The target is a LysR family transcriptional regulator from Gammaproteobacteria.

Target sequence: MDQLRAIKYFSKVVETGSFTKAANAFKVPPSSLSRRVSDLEKSLGATLLKRSTRIVKLTEVGQVYYDDMQQVLDQIEQSKETVRSYQTTPMGRLRISSMVGFGEKNTATTVG

Starting nanobody sequence, numbered sequentially: EVQLVESGGGLVQPGGSLRLSCAASGRTFSIIITGWFRQAPGKGRELVASIIRNDGITYYPDSVEGRFTISRDNAKRMVYLQMNSLRAEDTAVYYCAARVPNSEDGDYDYWGQGTQVTVSS

Backbone model:
């Protein structure tokens, strides 16, 4: 969870070019967002962002990581939509929520 | 490292509709914003729509607001421009452009070749 949040924060910094704008987008303090991005960099053992006083730019490895993480974030979003499509179909909702012992994930017993 | 190819241009009567497509290839996950620009003869390029890749937030200038709609399909690496209620003054070459990280001055870094749209009775 914390790693995914840090990846989203890092991605927003790249998108906006600004730690302050990224923090505003997530409604968190800039110092908190900056710390999580720094923690991400420490965990990877690499600097992803060049932090000048005015300009935020990706390092070379940062560009590779950014591109890879956009693919990961896209796949997470696609997986969520797949799950939601099962929950919003009329028959899918019945399968999940109401038939025989509905609400219990393990009410089905394998009867030998 | 991004290549953009527009398609869907053509001749259309006033009041008609046309849908432009922009196919992206290469490092498409680095695209932050895709924009549609147009250039009429003797004029500069004008932004007519843009969309942020990740959250889908769009922008339109007043001249096309309500008539043009930009959309994207990230899985297919496509961006579309639906143009409705076309007018003679919409006649131009339409370009797809993309902004990527580390761009100078926030400019669009990659451009397609353009596709001609002609609105004529």
């Amino acid at each position: 969870m914390d790693q995914l949040r840090a990846i989203k924060y890092f991605s927003k910094v790249v998108e906006t070019g600004s730690f302050t704008k990224a923090a505003n987008a997530f409604k968190v303090p800039p110092s908190s967002l900056s710390r999580r991005v720094s923690d991400l960099e420490k965990s990877l053992g690499a600097t992803l962002l060049k932090r000048s006083t005015r300009i935020v730019k990706l390092t070379e490895v940062g560009q590779v990581y950014y591109d890879d993480m956009q693919q990961v974030l896209d796949q997470i979003e696609q997986s969520k939509e797949t799950v939601r499509s099962y929950q919003t179909t009329p028959m899918g909702r019945l399968r999940i929520s109401s038939m025989v012992g509905f609400g219990e994930k393990n009410t089905a017993t394998t009867v030998g | 490292e991004v290549q953009l190819v527009e398609s869907g241009g053509g001749l259309v009567q006033p009041g008609g509709s046309l849908r432009l497509s922009c196919a992206a290839s290469g490092r498409t996950f680095s695209i932050i914003i895709t924009g549609w620009f147009r250039q009429a003869p003797g004029k500069g390029r004008e932004l007519v729509a843009s969309i942020i890749r990740n959250d889908g937030i769009t922008y339109y200038p007043d001249s096309v607001e309500g008539r043009f709609t930009i959309s994207r399909d990230n899985a297919k690496r496509m961006v579309y421009l639906q143009m409705n209620s076309l007018r003679a003054e919409d006649t131009a070459v339409y370009y797809c452009a993309a902004r990527v990280p580390n761009s100078e001055d926030g400019d669009y870094d990659y451009w397609g070749q353009g596709t001609q749209v002609t609105v004529s009775s």

All structures and binding changes here are computed predictions, and none was measured in the lab.

So if I introduce I52V/S103I into the nanobody, does predicted binding go down? Yes, it drops sharply. I52 in CDR2 only grazes the target's E15, and S103 in CDR3 only grazes the target's K57, yet the mutant cannot be placed with confidence. Such light contacts do not explain the loss, and either substitution could be responsible. The starting design remains the incumbent, the best so far and the base for the next mutant.

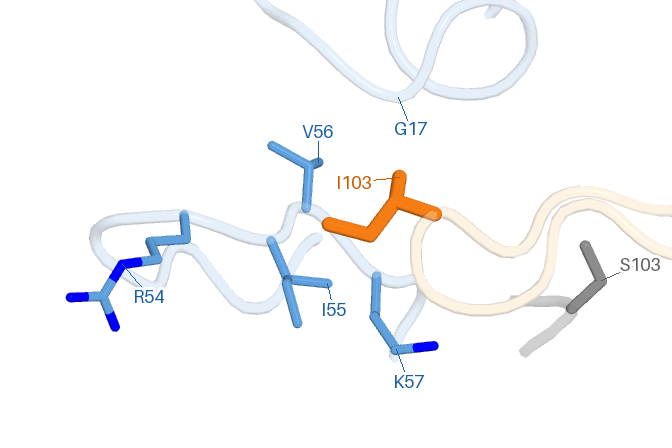
S103I near target I55 and K57, with the mutant laid onto the earlier pose, the old side chain gray, the new one orange and target residues blue. Here and below, any dashes link polar atoms that lie close in one sampled model; the discussion ignores those that don't recur across predictions.

Is predicted binding preserved, improved, or reduced following S30D/E104D? Greatly reduced. S30 in CDR1 sits lightly against the target's Y66 and D67, while E104 in CDR3 has no steady partner. No reliable pose emerges for the mutant. An aspartate beside D67 could be repelled, though this pair cannot separate that from the shortening at 104.

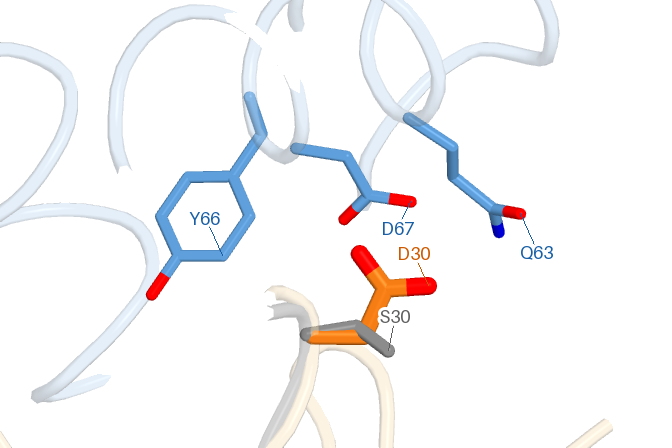
S30D laid onto the earlier pose, with target Q63, Y66 and D67.

Can I order I52N without worrying about losing binding? Yes, the prediction is that binding improves. Asparagine brushes the target's E15 just as isoleucine did, so no new contact accounts for the gain. A neutral, polar amide may simply be a better neighbor for a carboxylate than a hydrocarbon is. This mutant becomes the incumbent.

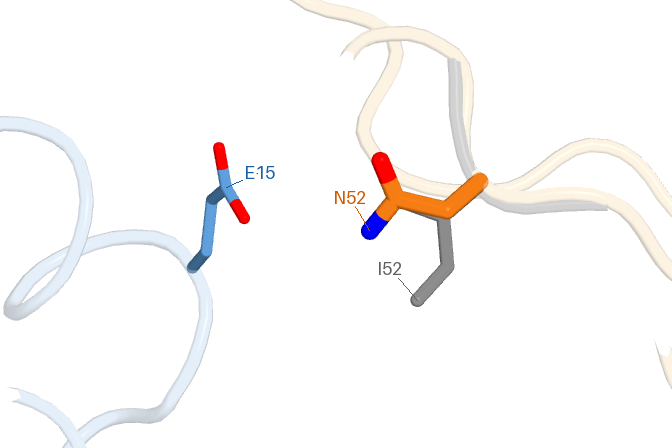
I52N beside target E15, with the old binder laid onto the new pose.

True or false: I32P/I57T strengthens predicted binding. False; it gets much weaker. I32 in CDR1 rests against the target's E15, whereas the binder's I57 in CDR2 makes no lasting contact. The mutant has no dependable pose. Proline could both remove that packing and constrain the loop backbone, but I57T may contribute too.

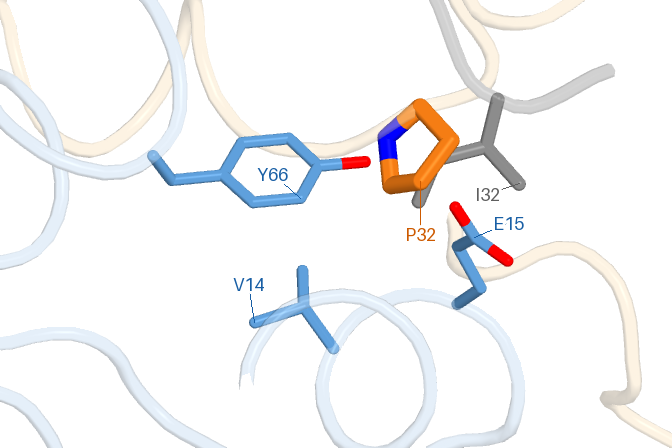
I32P with target V14, E15 and Y66.

If I introduce N52E/T58A, does modelled binding go down? Yes, a long way. Position 52 trades its light touch on the target's E15 for a salt bridge with the target's K12, and the pose shifts. The binder's position 58, in CDR2, has no steady contact before or after. A new salt bridge is evidently no guarantee of a better design, and here the extra acid may sit poorly so near E15.

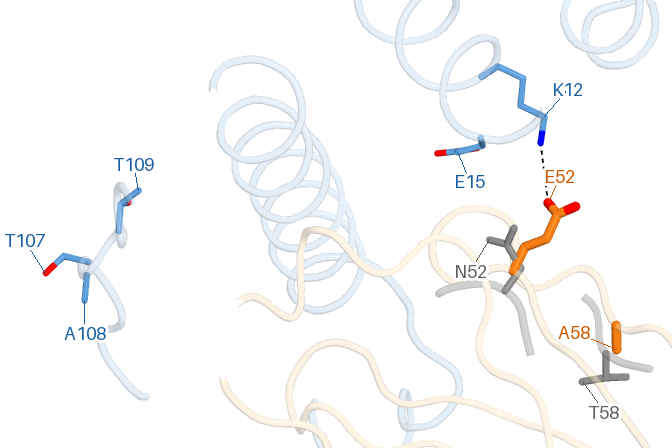
N52E/T58A with target K12, E15 and T107 to T109.

Does Y59D/N102A preserve, improve, or reduce predicted binding? It reduces it substantially. N102 in CDR3 lies against the target's K57 and L58 and hydrogen-bonds to the backbone of L58. Alanine gives all that up and merely brushes the target's Q63. Position 59 in CDR2 has no steady partner either way, so the lost amide is the likelier cause, although it is not tested alone.

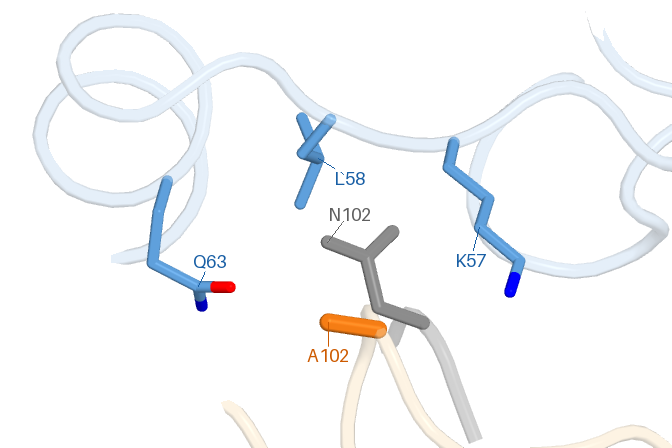
N102A with target K57, L58 and Q63.

Can I order F29V/Y59I and expect to keep binding? Yes, the model has binding improving. F29 in CDR1 lies across the target's Q70, Q71 and D74, and the smaller valine settles against the target's D67 instead. Position 59 still makes no steady contact, but the binder's N52 gains a hydrogen bond to the target's E15. Less bulk at 29 may let the loops seat differently, though the credit belongs to the pair. Both substitutions join the incumbent.

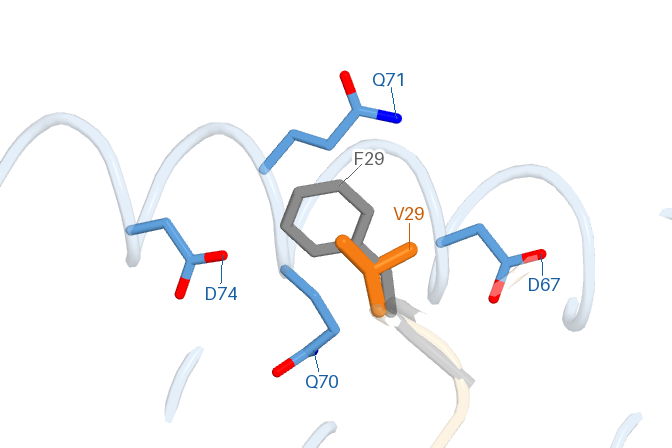
F29V with target D67, Q70, Q71 and D74, the old binder laid onto the new pose.

True or false: V29F/N52I strengthens binding in the model. False; it weakens greatly. These reversions replace the valine that rests on the target's D67 and the amide that bonds to the target's E15, and no convincing pose remains. The mutant is just the starting sequence plus Y59I, which suggests that I59 offers little without the changes at 29 and 52.

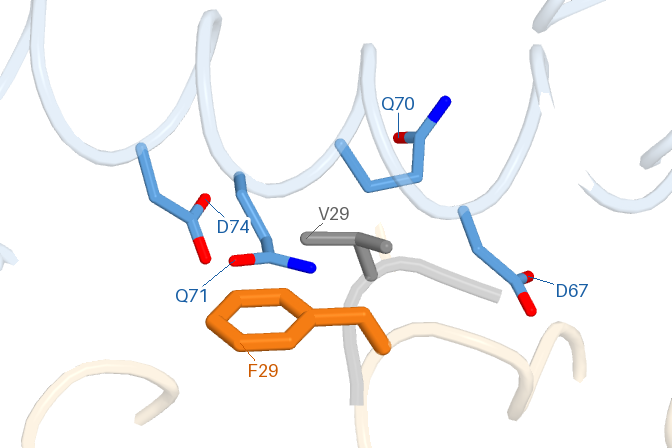
V29F with target D67, Q70, Q71 and D74.

So if I introduce S30D/D105A, does predicted binding fall? Yes, steeply. In the incumbent, S30 hydrogen-bonds to the target's D67, and D105 in CDR3 has no regular partner. The mutant cannot be docked confidently. Aspartate would replace a hydrogen-bond donor with a like charge, a plausible problem in both S30D mutants, though each carries another substitution.

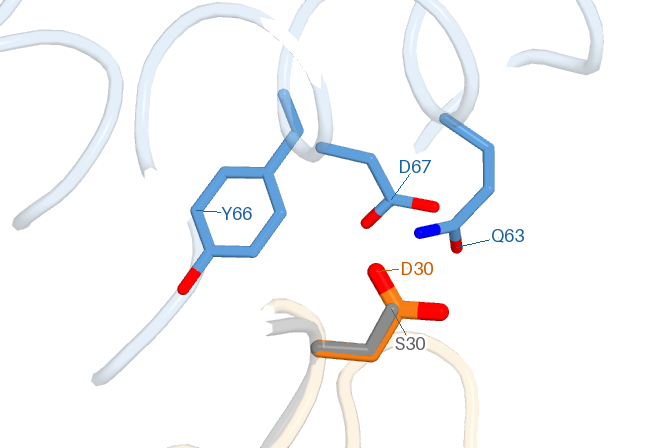
S30D laid onto the earlier pose, beside target Y66 and D67.

Is modelled binding preserved, improved, or reduced following S30K? Reduced, and by a lot. Lysine might seem a natural partner for the target's D67, but replacing the hydrogen-bonded serine leaves no trustworthy pose. This substitution stands alone, so position 30 itself matters. With both an acid and a base faring badly, I infer that the site favors a small, neutral donor.

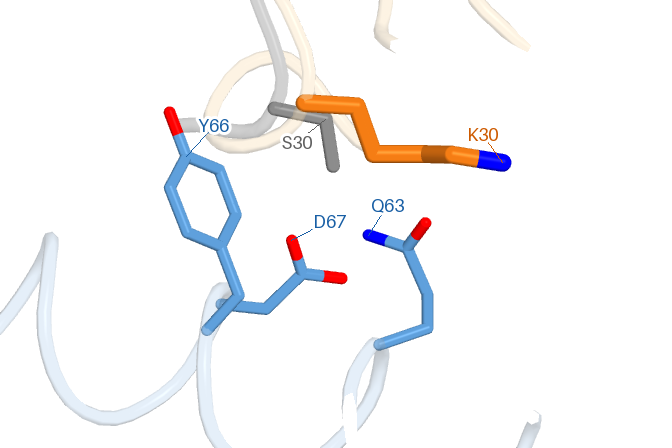
S30K laid onto the earlier pose, with target Q63, Y66 and D67.

Can I order N102G/E104D without worrying about binding? No, a large drop is predicted. Glycine removes the side chain with which N102 holds the target's K57 and L58. E104 forms a salt bridge with K57 in this incumbent, and the shorter aspartate may not reach as well. Both substitutions disturb the same target loop, and the model finds no secure pose.

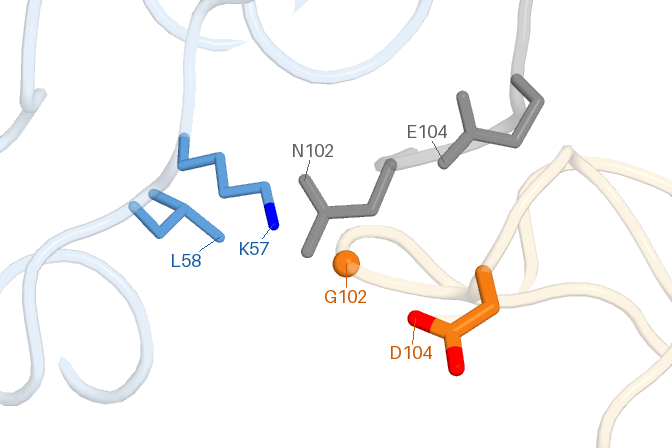
N102G/E104D with target K57 and L58.

True or false: N54G/E104G strengthens predicted binding. False; it becomes far weaker. N54 in CDR2 hydrogen-bonds to the target's E15 and Q70, and E104 pairs with the target's K57, but neither glycine keeps a steady contact. The pose shifts and the binder's N52 loses its bond to E15. The binder's D55 also leaves the like charge of E15, a relief that apparently cannot make up for the lost polar contacts.

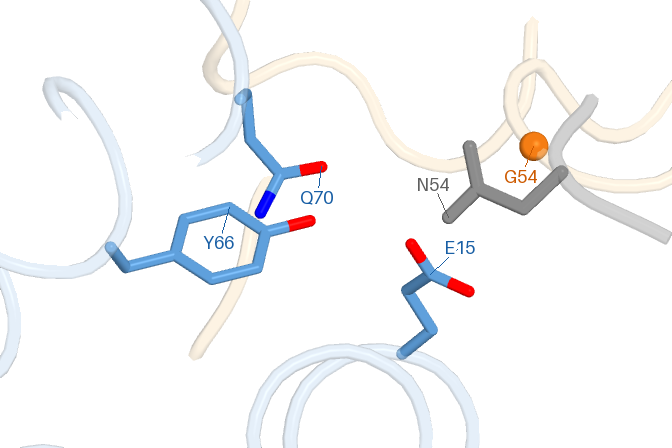
N54G with target E15, Y66 and Q70.

If I introduce D55A, does computed binding go down? Yes, it falls heavily. D55 in CDR2 has a mixed setting, forming a salt bridge with the target's K12 while lying near the target's acidic E15. Alanine removes attraction and repulsion together, and the pose becomes uncertain. Since nothing else changes, the aspartate seems to be worth more than the repulsion costs.

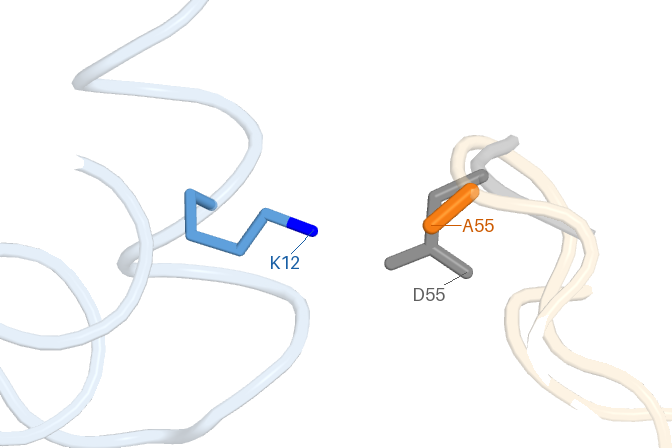
D55A laid onto the earlier pose, with target K12.

Is predicted binding preserved, improved, or reduced after I32F/N102Q? Strongly reduced. Phenylalanine puts a ring where I32 meets the target's E15. Glutamine keeps the amide of N102 but extends it by a carbon, which may misalign it with the backbone of the target's L58. The mutant yields no reliable pose, and either increase in size could be the reason.

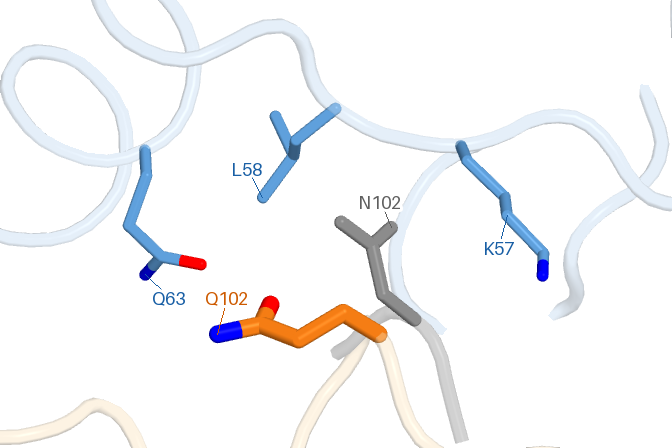
N102Q laid onto the earlier pose, with target K57, L58 and Q63.

Can I safely order N102G/D105S? No, binding is expected to drop considerably. D105 has no steady contact to lose, whereas glycine again strips away the grip of N102 on the target's K57 and L58. The mutant has no settled pose. Alanine, glutamine and glycine at 102 have each come with a large predicted loss, which points to asparagine's particular fit, though always alongside another substitution.

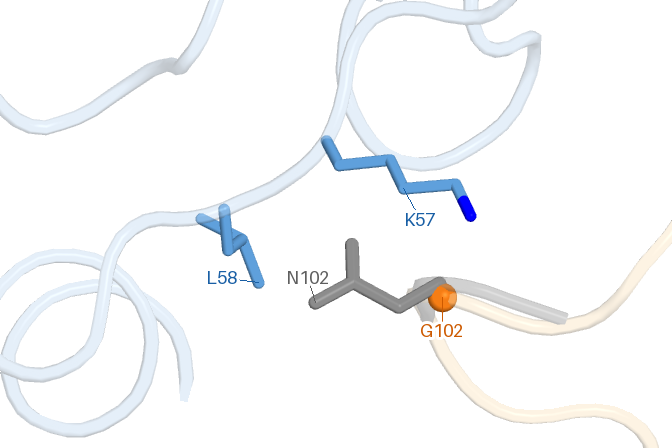
N102G laid onto the earlier pose, with target K57 and L58.

True or false: V29G/D55E improves modelled binding. False; it is much weaker. Glycine removes the side chain that V29 sets against the target's D67. Glutamate keeps the charge that D55 offers the target's K12, but its extra length could spoil that pairing or bring it nearer the target's E15. With no confident placement, neither explanation can be checked.

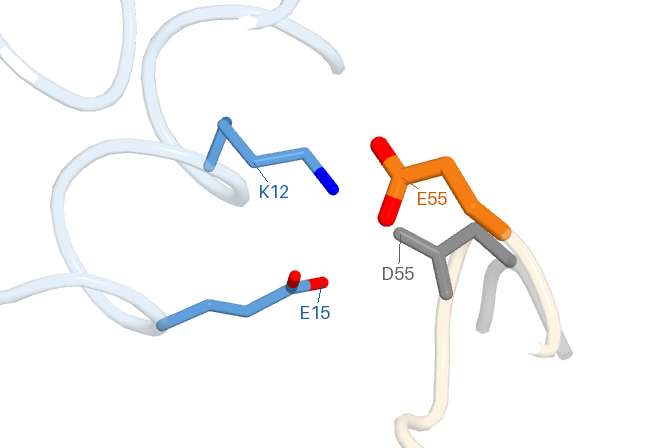
D55E laid onto the earlier pose, with target K12 and E15.

So if I introduce I33T/D105E, does predicted binding go down? No, it goes up. D105 has no steady partner, but the longer glutamate forms a salt bridge with the target's K21. The pose shifts, and R99 in the binder's CDR3 gains a hydrogen bond to the backbone of the target's E15. Extra reach is an appealing explanation, yet position 33 in CDR1, without a steady contact as either residue, could help indirectly. The incumbent takes both substitutions.

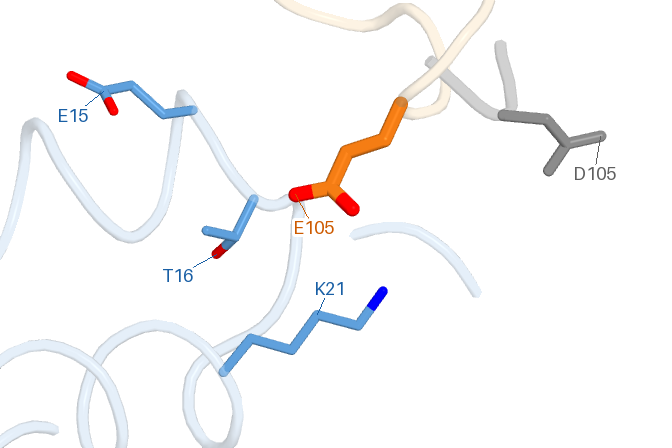
D105E with target E15, T16 and K21, the old binder laid onto the new pose.

Is computed binding preserved, improved, or reduced following R53S/N54Y? Severely reduced. R53 in CDR2 forms a salt bridge with the target's D74, and N54 hydrogen-bonds to the target's E15 and Q70. Serine has neither arginine's charge nor its reach, and tyrosine is far bulkier than the amide it replaces. The model loses confidence in the pose, and the two effects cannot be separated.

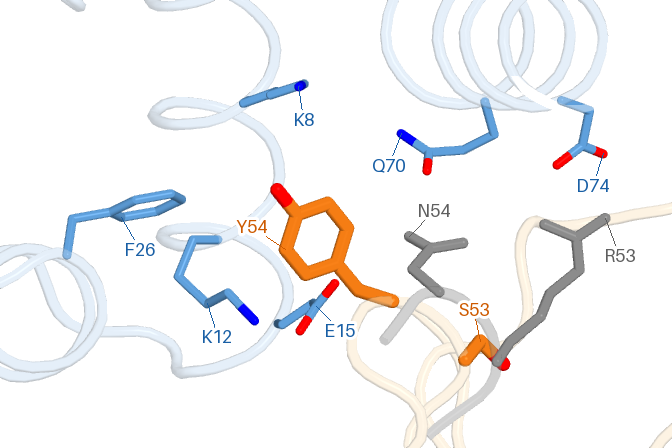
R53S/N54Y laid onto the earlier pose, with target K12, E15, Q70 and D74.

Can I order R99I/P101L without worrying about losing binding? No, the prediction is a steep decline. Isoleucine's side chain cannot make the hydrogen bond that R99 gives the backbone of the target's E15. P101 in CDR3 nestles against the target's V14, L58 and Y66, and leucine, though hydrophobic, has a different shape and frees the backbone. Either change might explain why no dependable pose is found.

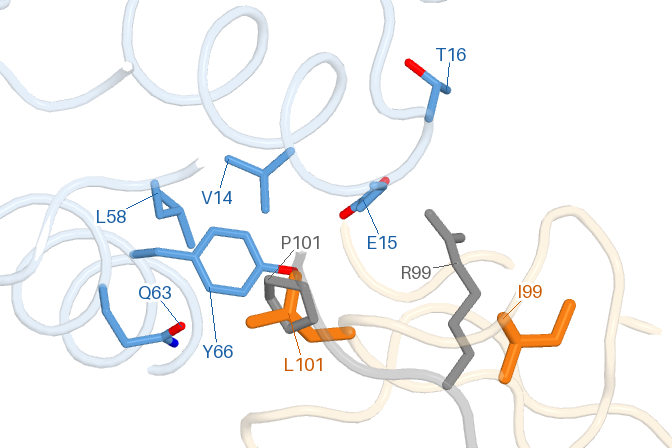
R99I/P101L with target V14, E15, L58 and Y66.

The best design overall carries F29V/I33T/I52N/Y59I/D105E. Its interface is predicted with confidence, and its modelled binding is far better than that of the start.

Final sequence: EVQLVESGGGLVQPGGSLRLSCAASGRTVSIITTGWFRQAPGKGRELVASINRNDGITIYPDSVEGRFTISRDNAKRMVYLQMNSLRAEDTAVYYCAARVPNSEEGDYDYWGQGTQVTVSS

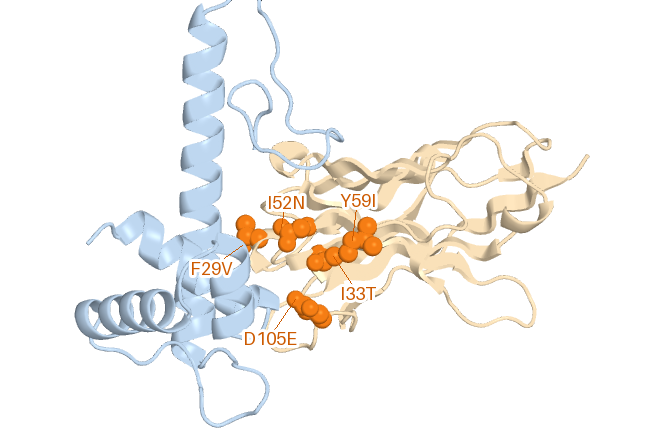
The whole final complex, with the target pale blue, the binder pale orange and the side chains that differ from the start as orange spheres.

So what does this target want from a binder? The predictions favor a compact hydrophobic contact among closely fitted polar ones. In CDR3, that means proline at 101 against the target's V14, L58 and Y66, and asparagine at 102 along the target's K57 and L58. Around the target's E15, they favor neutral amides at 52 and 54, the latter also reaching the target's Q70, with isoleucine packing from 32 and arginine at 99 bonding to the backbone. In CDR1, they favor valine at 29 against the target's D67 and Q71, and a small serine at 30 bonding to D67.

The favored charges are complementary: binder R53 with target D74, binder D55 with target K12, and binder E105 with target K21. Binder E104 ends up resting on the target's I55.

The predictions argue against lysine or aspartate at 30, an acid at 52, removing the acid at 55, and resizing the side chains at 32, 54, 101 or 102. The evidence is most direct for I52N, S30K and D55A, each tested alone, while the other preferences are inferred from paired substitutions and modelled contacts.